Client: The target is a DUF3471 domain-containing protein from Psychroserpens burtonensis, possibly only one domain of it. The binder is a 94-residue minibinder made of helices. Here is the target sequence: MGNYFSEELETNYTFALENKALKLSYYNNLDITLYPVEINKFGNQNRTLYHFTTNKSGKIIGMLLSCDGQVGNIEFIKDQTQD
And the starting binder: SLQKLLFKLIRKDPEVRKAVDEFVAEVRKNPEEIIELLRKVFSKLMELIKDYASDLPSVEELFSPGMIPFVYYFLFAIGVDPADYSDQLKKAFN
How does this design sit on the target?

Consultant: Helix 1 lies along an acidic stretch. Binder Gln3 hydrogen-bonds to the backbone of target Glu8, Phe7 rests on Leu9, and Lys4 and Arg11 form salt bridges with Glu10. In helix 2, Asp21 and Arg28 reach Asn28. Helix 5 supplies the greasy centre: Tyr72, Tyr73 and Phe76 cover target Leu9, Cys67 and Val71. Beyond it, Asp81 in the loop bonds Thr48, while Asp84 and Ser86 in helix 6 bond Asn46 and Asp68. Both the structures and the rankings come from a model's computed view of each interface, not from any measurement, so real binding is unknown.

Client: The first variant changes Arg11 to Tyr in helix 1 and Asp21 to Asn in helix 2. How does it fare?

Consultant: It ranks level with the starting design, which stays the incumbent. Arg11 gives up its salt bridge with target Glu10; Tyr11 instead hydrogen-bonds to Thr11 and lies against Tyr27. Asn21 swaps a hydrogen bond to Asn28 for one to Tyr27. The new polar and aromatic contacts may simply offset the lost charge pairing.

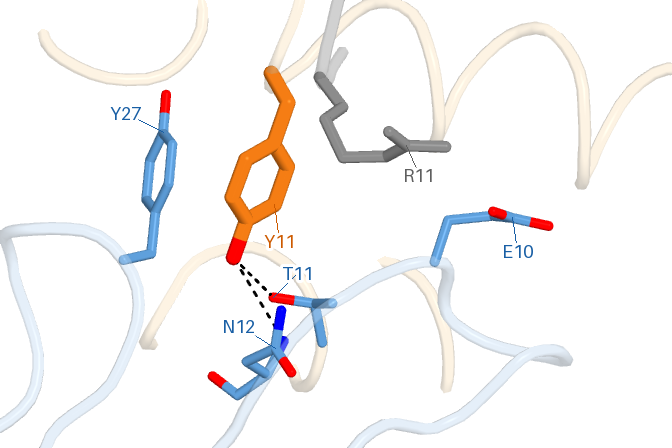
Arg11 to Tyr, with the old side chain in gray, the new one in orange, and target Glu10, Thr11, Asn12 and Tyr27 in blue. The close-ups each come from a single predicted structure, whose polar contacts are dashed; the discussion ignores those that don't recur across predictions.

Client: Next, Arg28 to His in helix 2 is paired with Phe76 to Tyr in helix 5.

Consultant: No real change is predicted, and neither substitution is kept. Arg28 bonds target Asn28 and Asn29, whereas His28 only grazes Asn29, perhaps because it is shorter. Tyr76 keeps Phe76's packing on Thr48, Leu65 and Cys67 and adds a hydrogen bond to Thr48. Nearby, though, Tyr72 loses its bond to Asp68.

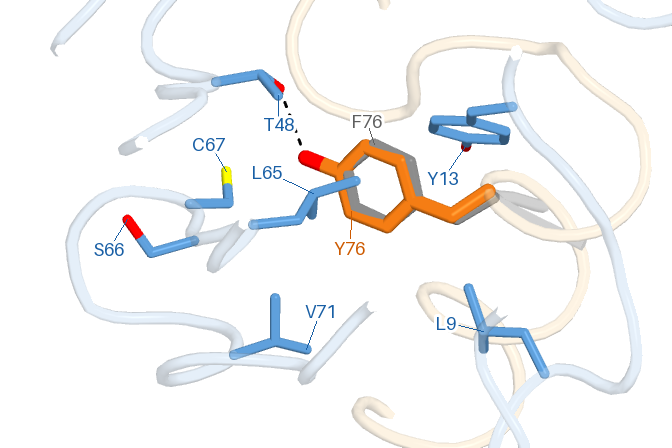
Phe76 to Tyr, shown with target Leu9, Tyr13, Thr48, Leu65, Ser66, Cys67 and Val71.

Client: What about Lys8 to Met in helix 1 together with Asp84 to Glu in helix 6?

Consultant: This variant also ranks about even, so the incumbent stands. Lys8 lies against target Glu10, and Met8 hardly meets it, as might be expected of an uncharged side chain beside an acid. Asp84 hydrogen-bonds to Asn46; Glu84 makes only marginal contact there.

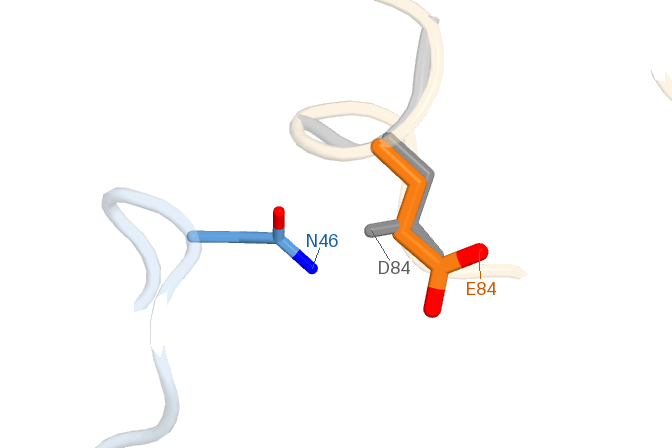
Asp84 to Glu, shown with target Asn46.

Client: Lys8 again, this time to Ile and on its own?

Consultant: The predicted effect is neutral, and Lys8 stays. Ile8 still lies against target Glu10, while Gln3 loses its bond to the backbone of Glu8 and Val20 gains contact with Tyr27. Lys8 forms no salt bridge in this design, which may be why its charge is not missed.

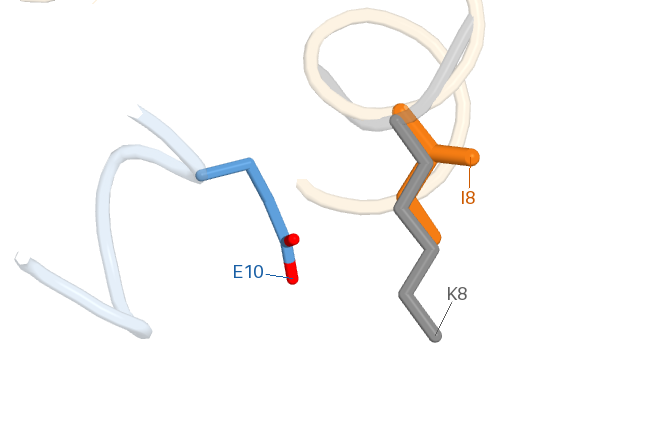
Lys8 to Ile, shown with target Glu10.

Client: Now Phe76 to Leu in helix 5, with Gly79 to Lys in the loop that follows.

Consultant: The pair ranks higher and becomes the new incumbent. Leu76 keeps its backbone hydrogen bond to target Tyr13 and its packing on Leu65 and Cys67, but leaves Thr48. Gly79 has only a backbone bond to Asn29; Lys79 reaches the backbone of Asn12 and lies across Tyr13, Tyr26 and Tyr27. A long side chain where there was none is a likely source of the gain, but the two substitutions are not separated.

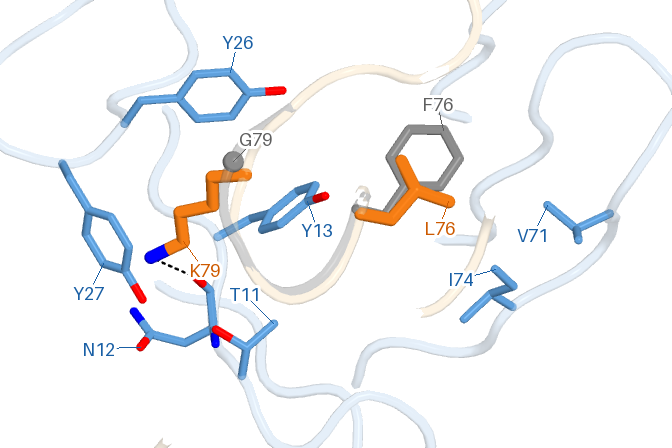
Phe76 to Leu and Gly79 to Lys, shown with target Thr11, Asn12, Tyr13, Tyr26, Tyr27, Val71 and Ile74.

Client: On that incumbent, Arg11 to Tyr returns, joined by Pro82 to Leu at the start of helix 6.

Consultant: It ranks far lower and is dropped. Arg11 pairs with target Glu10 and Pro82 sits on Cys67, but the model no longer places either replacement reliably, so there are no new contacts to interpret. Tyr11 ranked level in its earlier pairing, which draws suspicion to Leu82 without proving it.

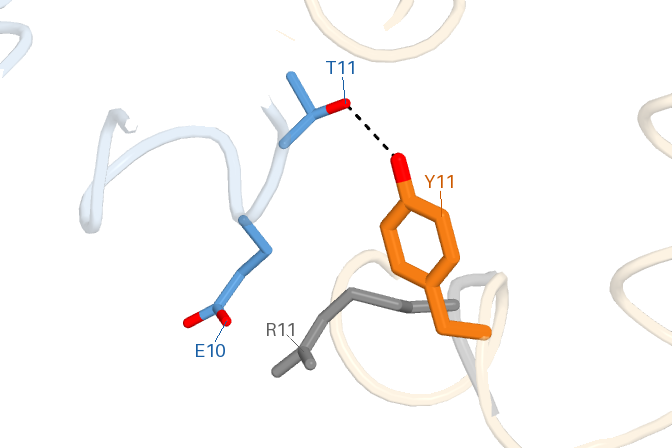
Arg11 to Tyr, shown with target Glu10 and Thr11.

Client: Lys79 to Arg in the loop, plus Ala83 to Val in helix 6?

Consultant: This one is predicted to diminish binding, so Lys79 and Ala83 remain. Arg79 keeps the bond to the backbone of target Asn12 and the contact with Tyr13, but leaves Tyr26 and Tyr27. Val83 shifts from Asn46 towards Gln45 and Arg47, still touching Asp68, and Asp84 loses its bond to Asn46. Keeping the positive charge at 79 is apparently not enough to preserve the fit, though Val83 may share the blame.

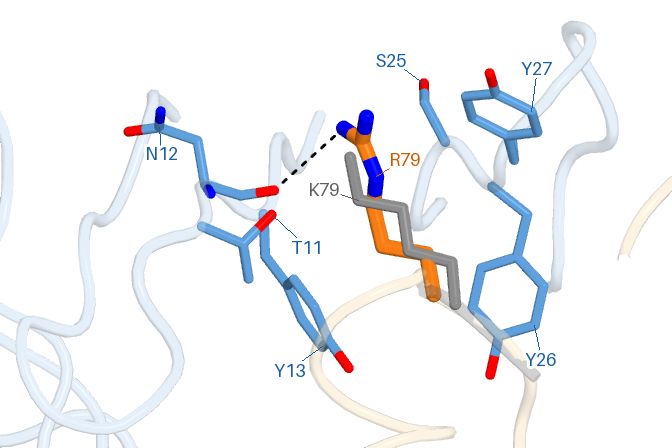
Lys79 to Arg, shown with target Thr11, Asn12, Tyr13, Ser25, Tyr26 and Tyr27.

Client: Asp84 to Phe in helix 6, alone?

Consultant: The predicted effect is strongly negative, and here one substitution is responsible. Asp84 hydrogen-bonds to target Asn46. With Phe84 the model has no dependable placement, plausibly because a bulky, greasy ring suits this polar spot poorly. Asp84 stays.

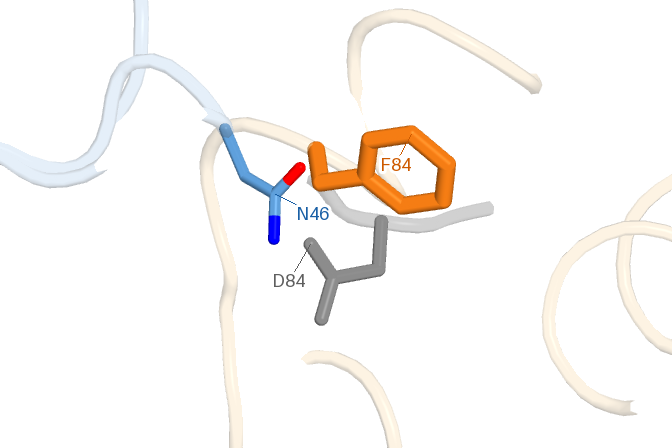
Asp84 to Phe, shown with target Asn46.

Client: Leu76 to Met in helix 5 and Lys79 to Asp in the loop?

Consultant: Far lower again, and the incumbent holds. Leu76 packs on target Leu65 and Cys67, and Lys79 bonds the backbone of Asn12 beside the tyrosines. Neither replacement is positioned with confidence. Asp79 is shorter than Lys and opposite in charge, so it probably cannot do the same job, but Met76 is not cleared.

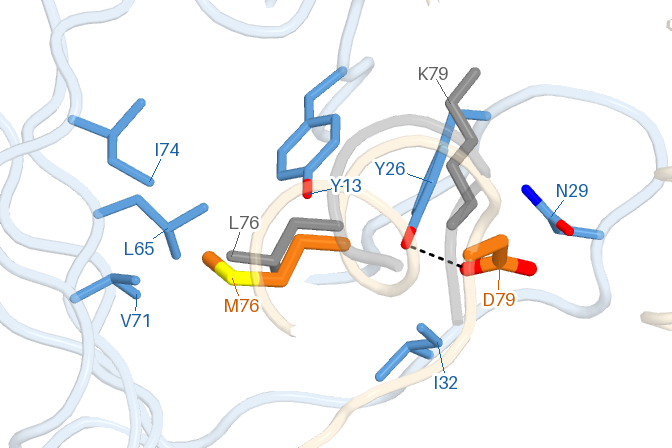
Leu76 to Met and Lys79 to Asp, shown with target Tyr13, Tyr26, Asn29, Ile32, Leu65, Val71 and Ile74.

Client: Pro82 to Phe, with Lys90 to His further along helix 6?

Consultant: Binding is predicted to fall sharply, and both substitutions are rejected. Phe82 still covers target Cys67. His90 removes a positive charge near Arg47 and settles on Gln70, which looks harmless by itself. Elsewhere, Asp81 loses its bond to Thr48 and Lys79 its contact with Tyr27. Those losses hint at a disturbed loop, but the contacts don't show which substitution causes them.

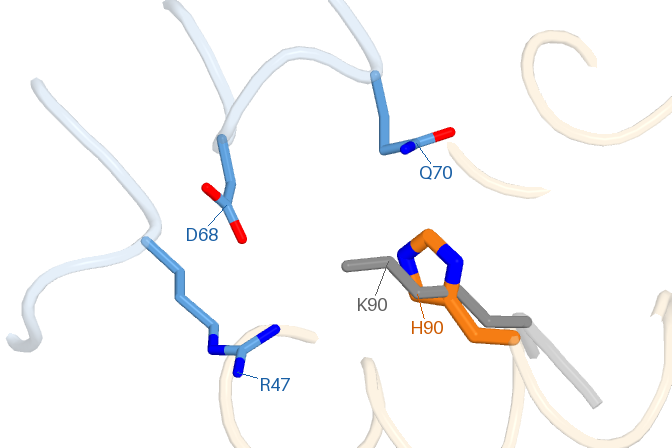
Lys90 to His, shown with target Arg47, Asp68 and Gln70.

Client: Pro69 to Met in helix 5?

Consultant: It ranks the same as the incumbent, which keeps Pro69. The proline only skims target Gln70 and Val71, while Met69 lies properly against Val71. More greasy contact at this point seems to add little.

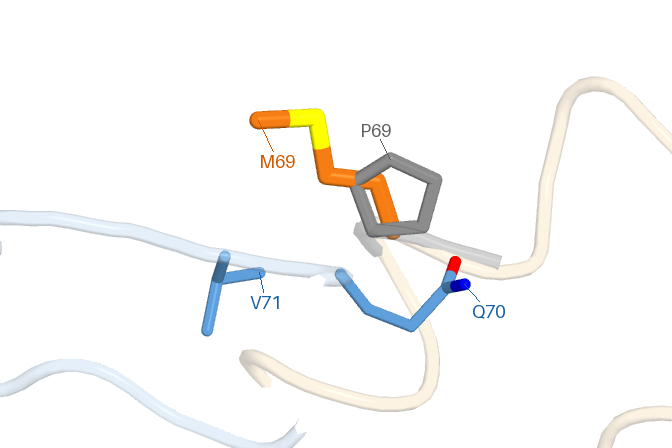
Pro69 to Met, shown with target Gln70 and Val71.

Client: Lys4 to Pro in helix 1, with Tyr73 to Lys in helix 5?

Consultant: This variant ranks higher and is the new incumbent. Pro4 abandons the salt bridge with target Glu10 and the bond to the backbone of Glu7, touching nothing steadily. Tyr73 hydrogen-bonds to Glu8 and covers Leu9, Val71 and Ile74; Lys73 forms a salt bridge with Glu8 and keeps Leu9 and Val71. Opposite charges meeting at Glu8 may explain the gain, though the pair was not split.

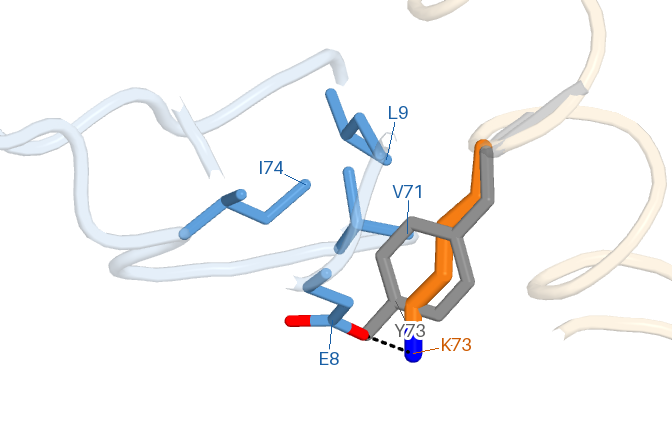
Tyr73 to Lys, shown with target Glu8, Leu9, Val71 and Ile74.

Client: Lys8 to Gln in helix 1 and Ile68 to Val in helix 5?

Consultant: The result is a tie, so neither is carried forward. Gln8 stays against target Glu10 but loses the salt bridge Lys8 has in this incumbent. Val68 covers Gln70 just as Ile68 does, a mild change between similar greasy side chains.

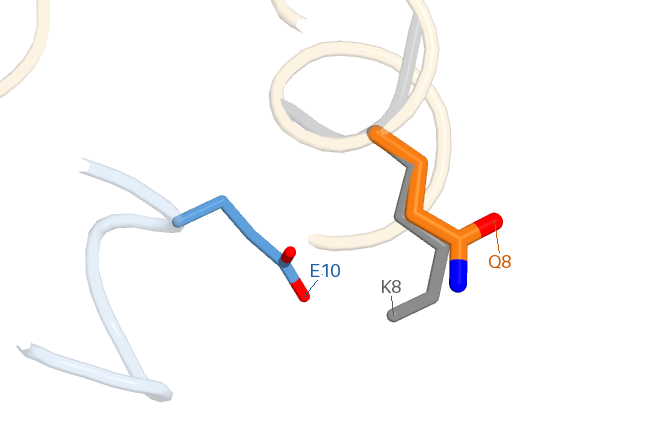
Lys8 to Gln, shown with target Glu10.

Client: Pro82 to Val and Asp84 to Gly, both in helix 6?

Consultant: It ranks far lower, and the incumbent remains. Val82 still touches target Cys67, but Gly84 has no side chain to bond Asn46, and Asp81 loses its bonds to Asn46 and Thr48. Both substitutions remove something that stiffens a chain or anchors it, so a looser start to helix 6 is a reasonable guess.

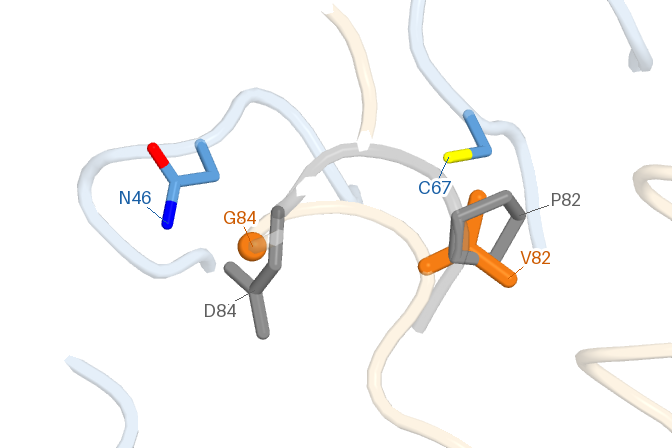
Pro82 to Val and Asp84 to Gly, shown with target Asn46 and Cys67.

Client: Lys73 to Gln in helix 5 and Ser86 to Phe in helix 6?

Consultant: The predicted effect is severely negative, and both are discarded. Lys73 pairs with target Glu8, and Ser86 hydrogen-bonds to Asp68. The model cannot settle either new side chain. Neutral Gln cannot form a salt bridge and Phe cannot offer a side-chain hydrogen bond, so either could be at fault.

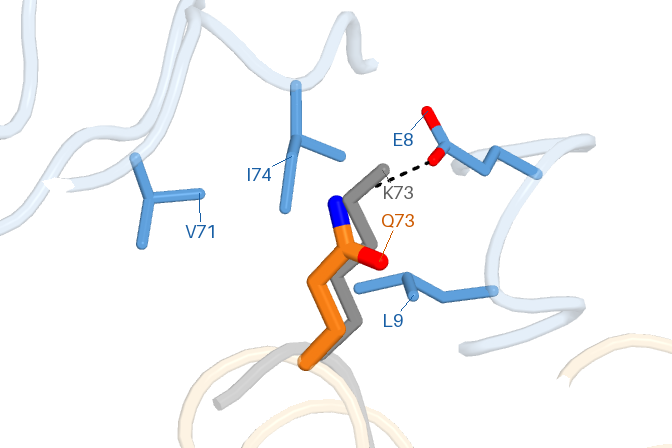
Lys73 to Gln, shown with target Glu8, Leu9, Val71 and Ile74.

Client: Tyr72 to Ser in helix 5 and Asp81 to Thr in the loop?

Consultant: It ranks lower, so the incumbent stays. Tyr72 spreads over target Cys67, Asp68 and Gln70 and bonds Asp68; Ser72 just brushes Gln70 and Val71. Thr81 trades bonds to Asn46 and Thr48 for one to Tyr26. The lost aromatic surface at 72 is a likely factor, not an isolated one.

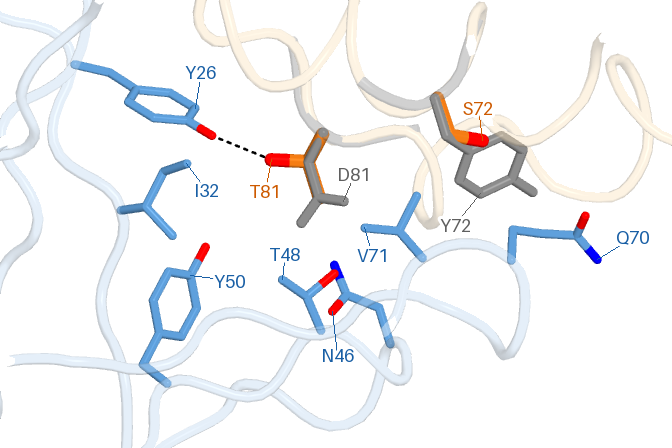
Tyr72 to Ser and Asp81 to Thr, shown with target Tyr26, Ile32, Asn46, Thr48, Tyr50, Gln70 and Val71.

Client: Ala77 to Glu in helix 5 and Ser86 to Tyr in helix 6?

Consultant: Binding is predicted to drop heavily, and neither is adopted. Ala77 nestles on target Leu9 and its backbone bonds Thr11, while Ser86 bonds Asp68. Neither replacement has a trustworthy position. Glu77 would set a charge against greasy Leu9, one possible reason; bulky Tyr86 is another suspect.

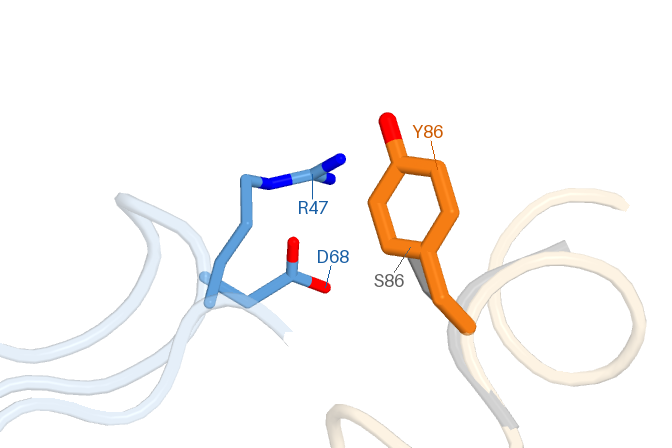
Ser86 to Tyr, laid onto the earlier design's pose, with target Arg47 and Asp68.

Client: Asp84 to Glu in helix 6, now alone on this incumbent?

Consultant: It ranks higher and replaces the incumbent. The contacts do not explain why: Glu84 loses Asp84's hydrogen bond to target Asn46 and scarcely touches it. Asp81 gains a bond to Asn44 but no longer packs on Thr48. The same substitution, paired with Met8, made no difference on the starting design.

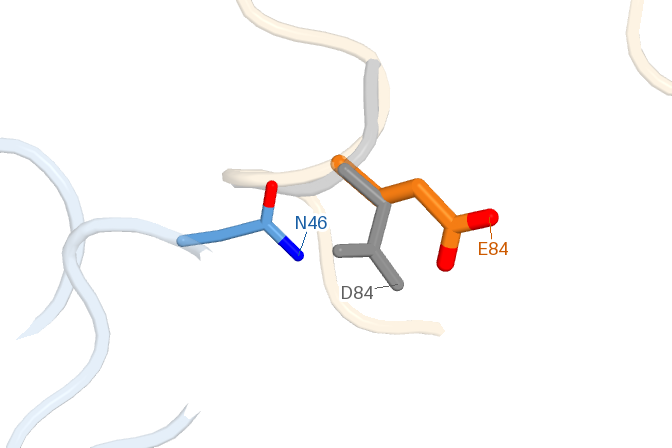
Asp84 to Glu, shown with target Asn46.

Client: Which design is best overall?

Consultant: This latest incumbent, which ranks far higher than the starting design. It carries Lys4 to Pro, Tyr73 to Lys, Phe76 to Leu, Gly79 to Lys and Asp84 to Glu. Its full sequence: SLQPLLFKLIRKDPEVRKAVDEFVAEVRKNPEEIIELLRKVFSKLMELIKDYASDLPSVEELFSPGMIPFVYKFLLAIKVDPAEYSDQLKKAFN

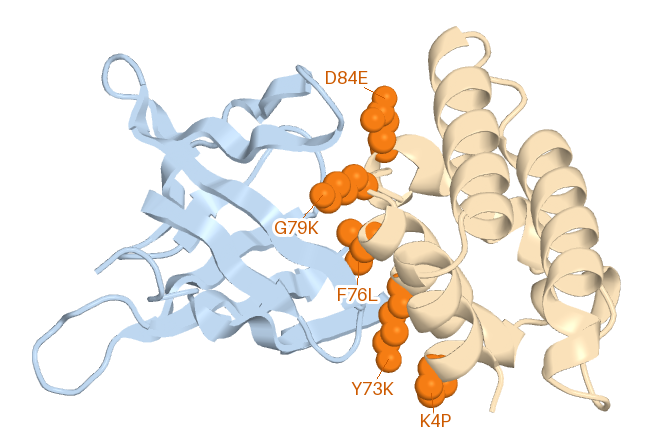
The whole complex, target in pale blue and binder in pale orange, with the side chains that differ from the start as orange spheres.

Client: So what does this target want from a binder?

Consultant: The predictions favor a greasy centre ringed by matched charges and small polar groups. Helix 5 carries most of it. Position 72 favors a broad aromatic that also bonds target Asp68, and position 76 a greasy side chain over Leu65 and Cys67. Position 77 seems to need something small against Leu9. Lysine suits 73, facing Glu8, and 79, reaching the backbone of Asn12 among the tyrosines. Those lysines each arrived with a partner, so their individual worth is unproven.

At the start of helix 6, keep Pro82: Leu, Phe and Val all rank far lower, though always in company. Position 84 favors an acid; Phe alone is heavily penalized, and Glu helps for reasons the contacts leave open. Keep Ser86 small and polar beside Asp68, since both aromatic replacements coincide with steep drops, again alongside other substitutions.

Some positions look forgiving. Lys8 can become Ile with no predicted cost, and Met or Gln there also rank level in pairs; Pro69 to Met is neutral too. The main things to avoid are bulk at 84 and probably at 86, and a negative charge at 79 or 77, where the evidence is suggestive rather than isolated.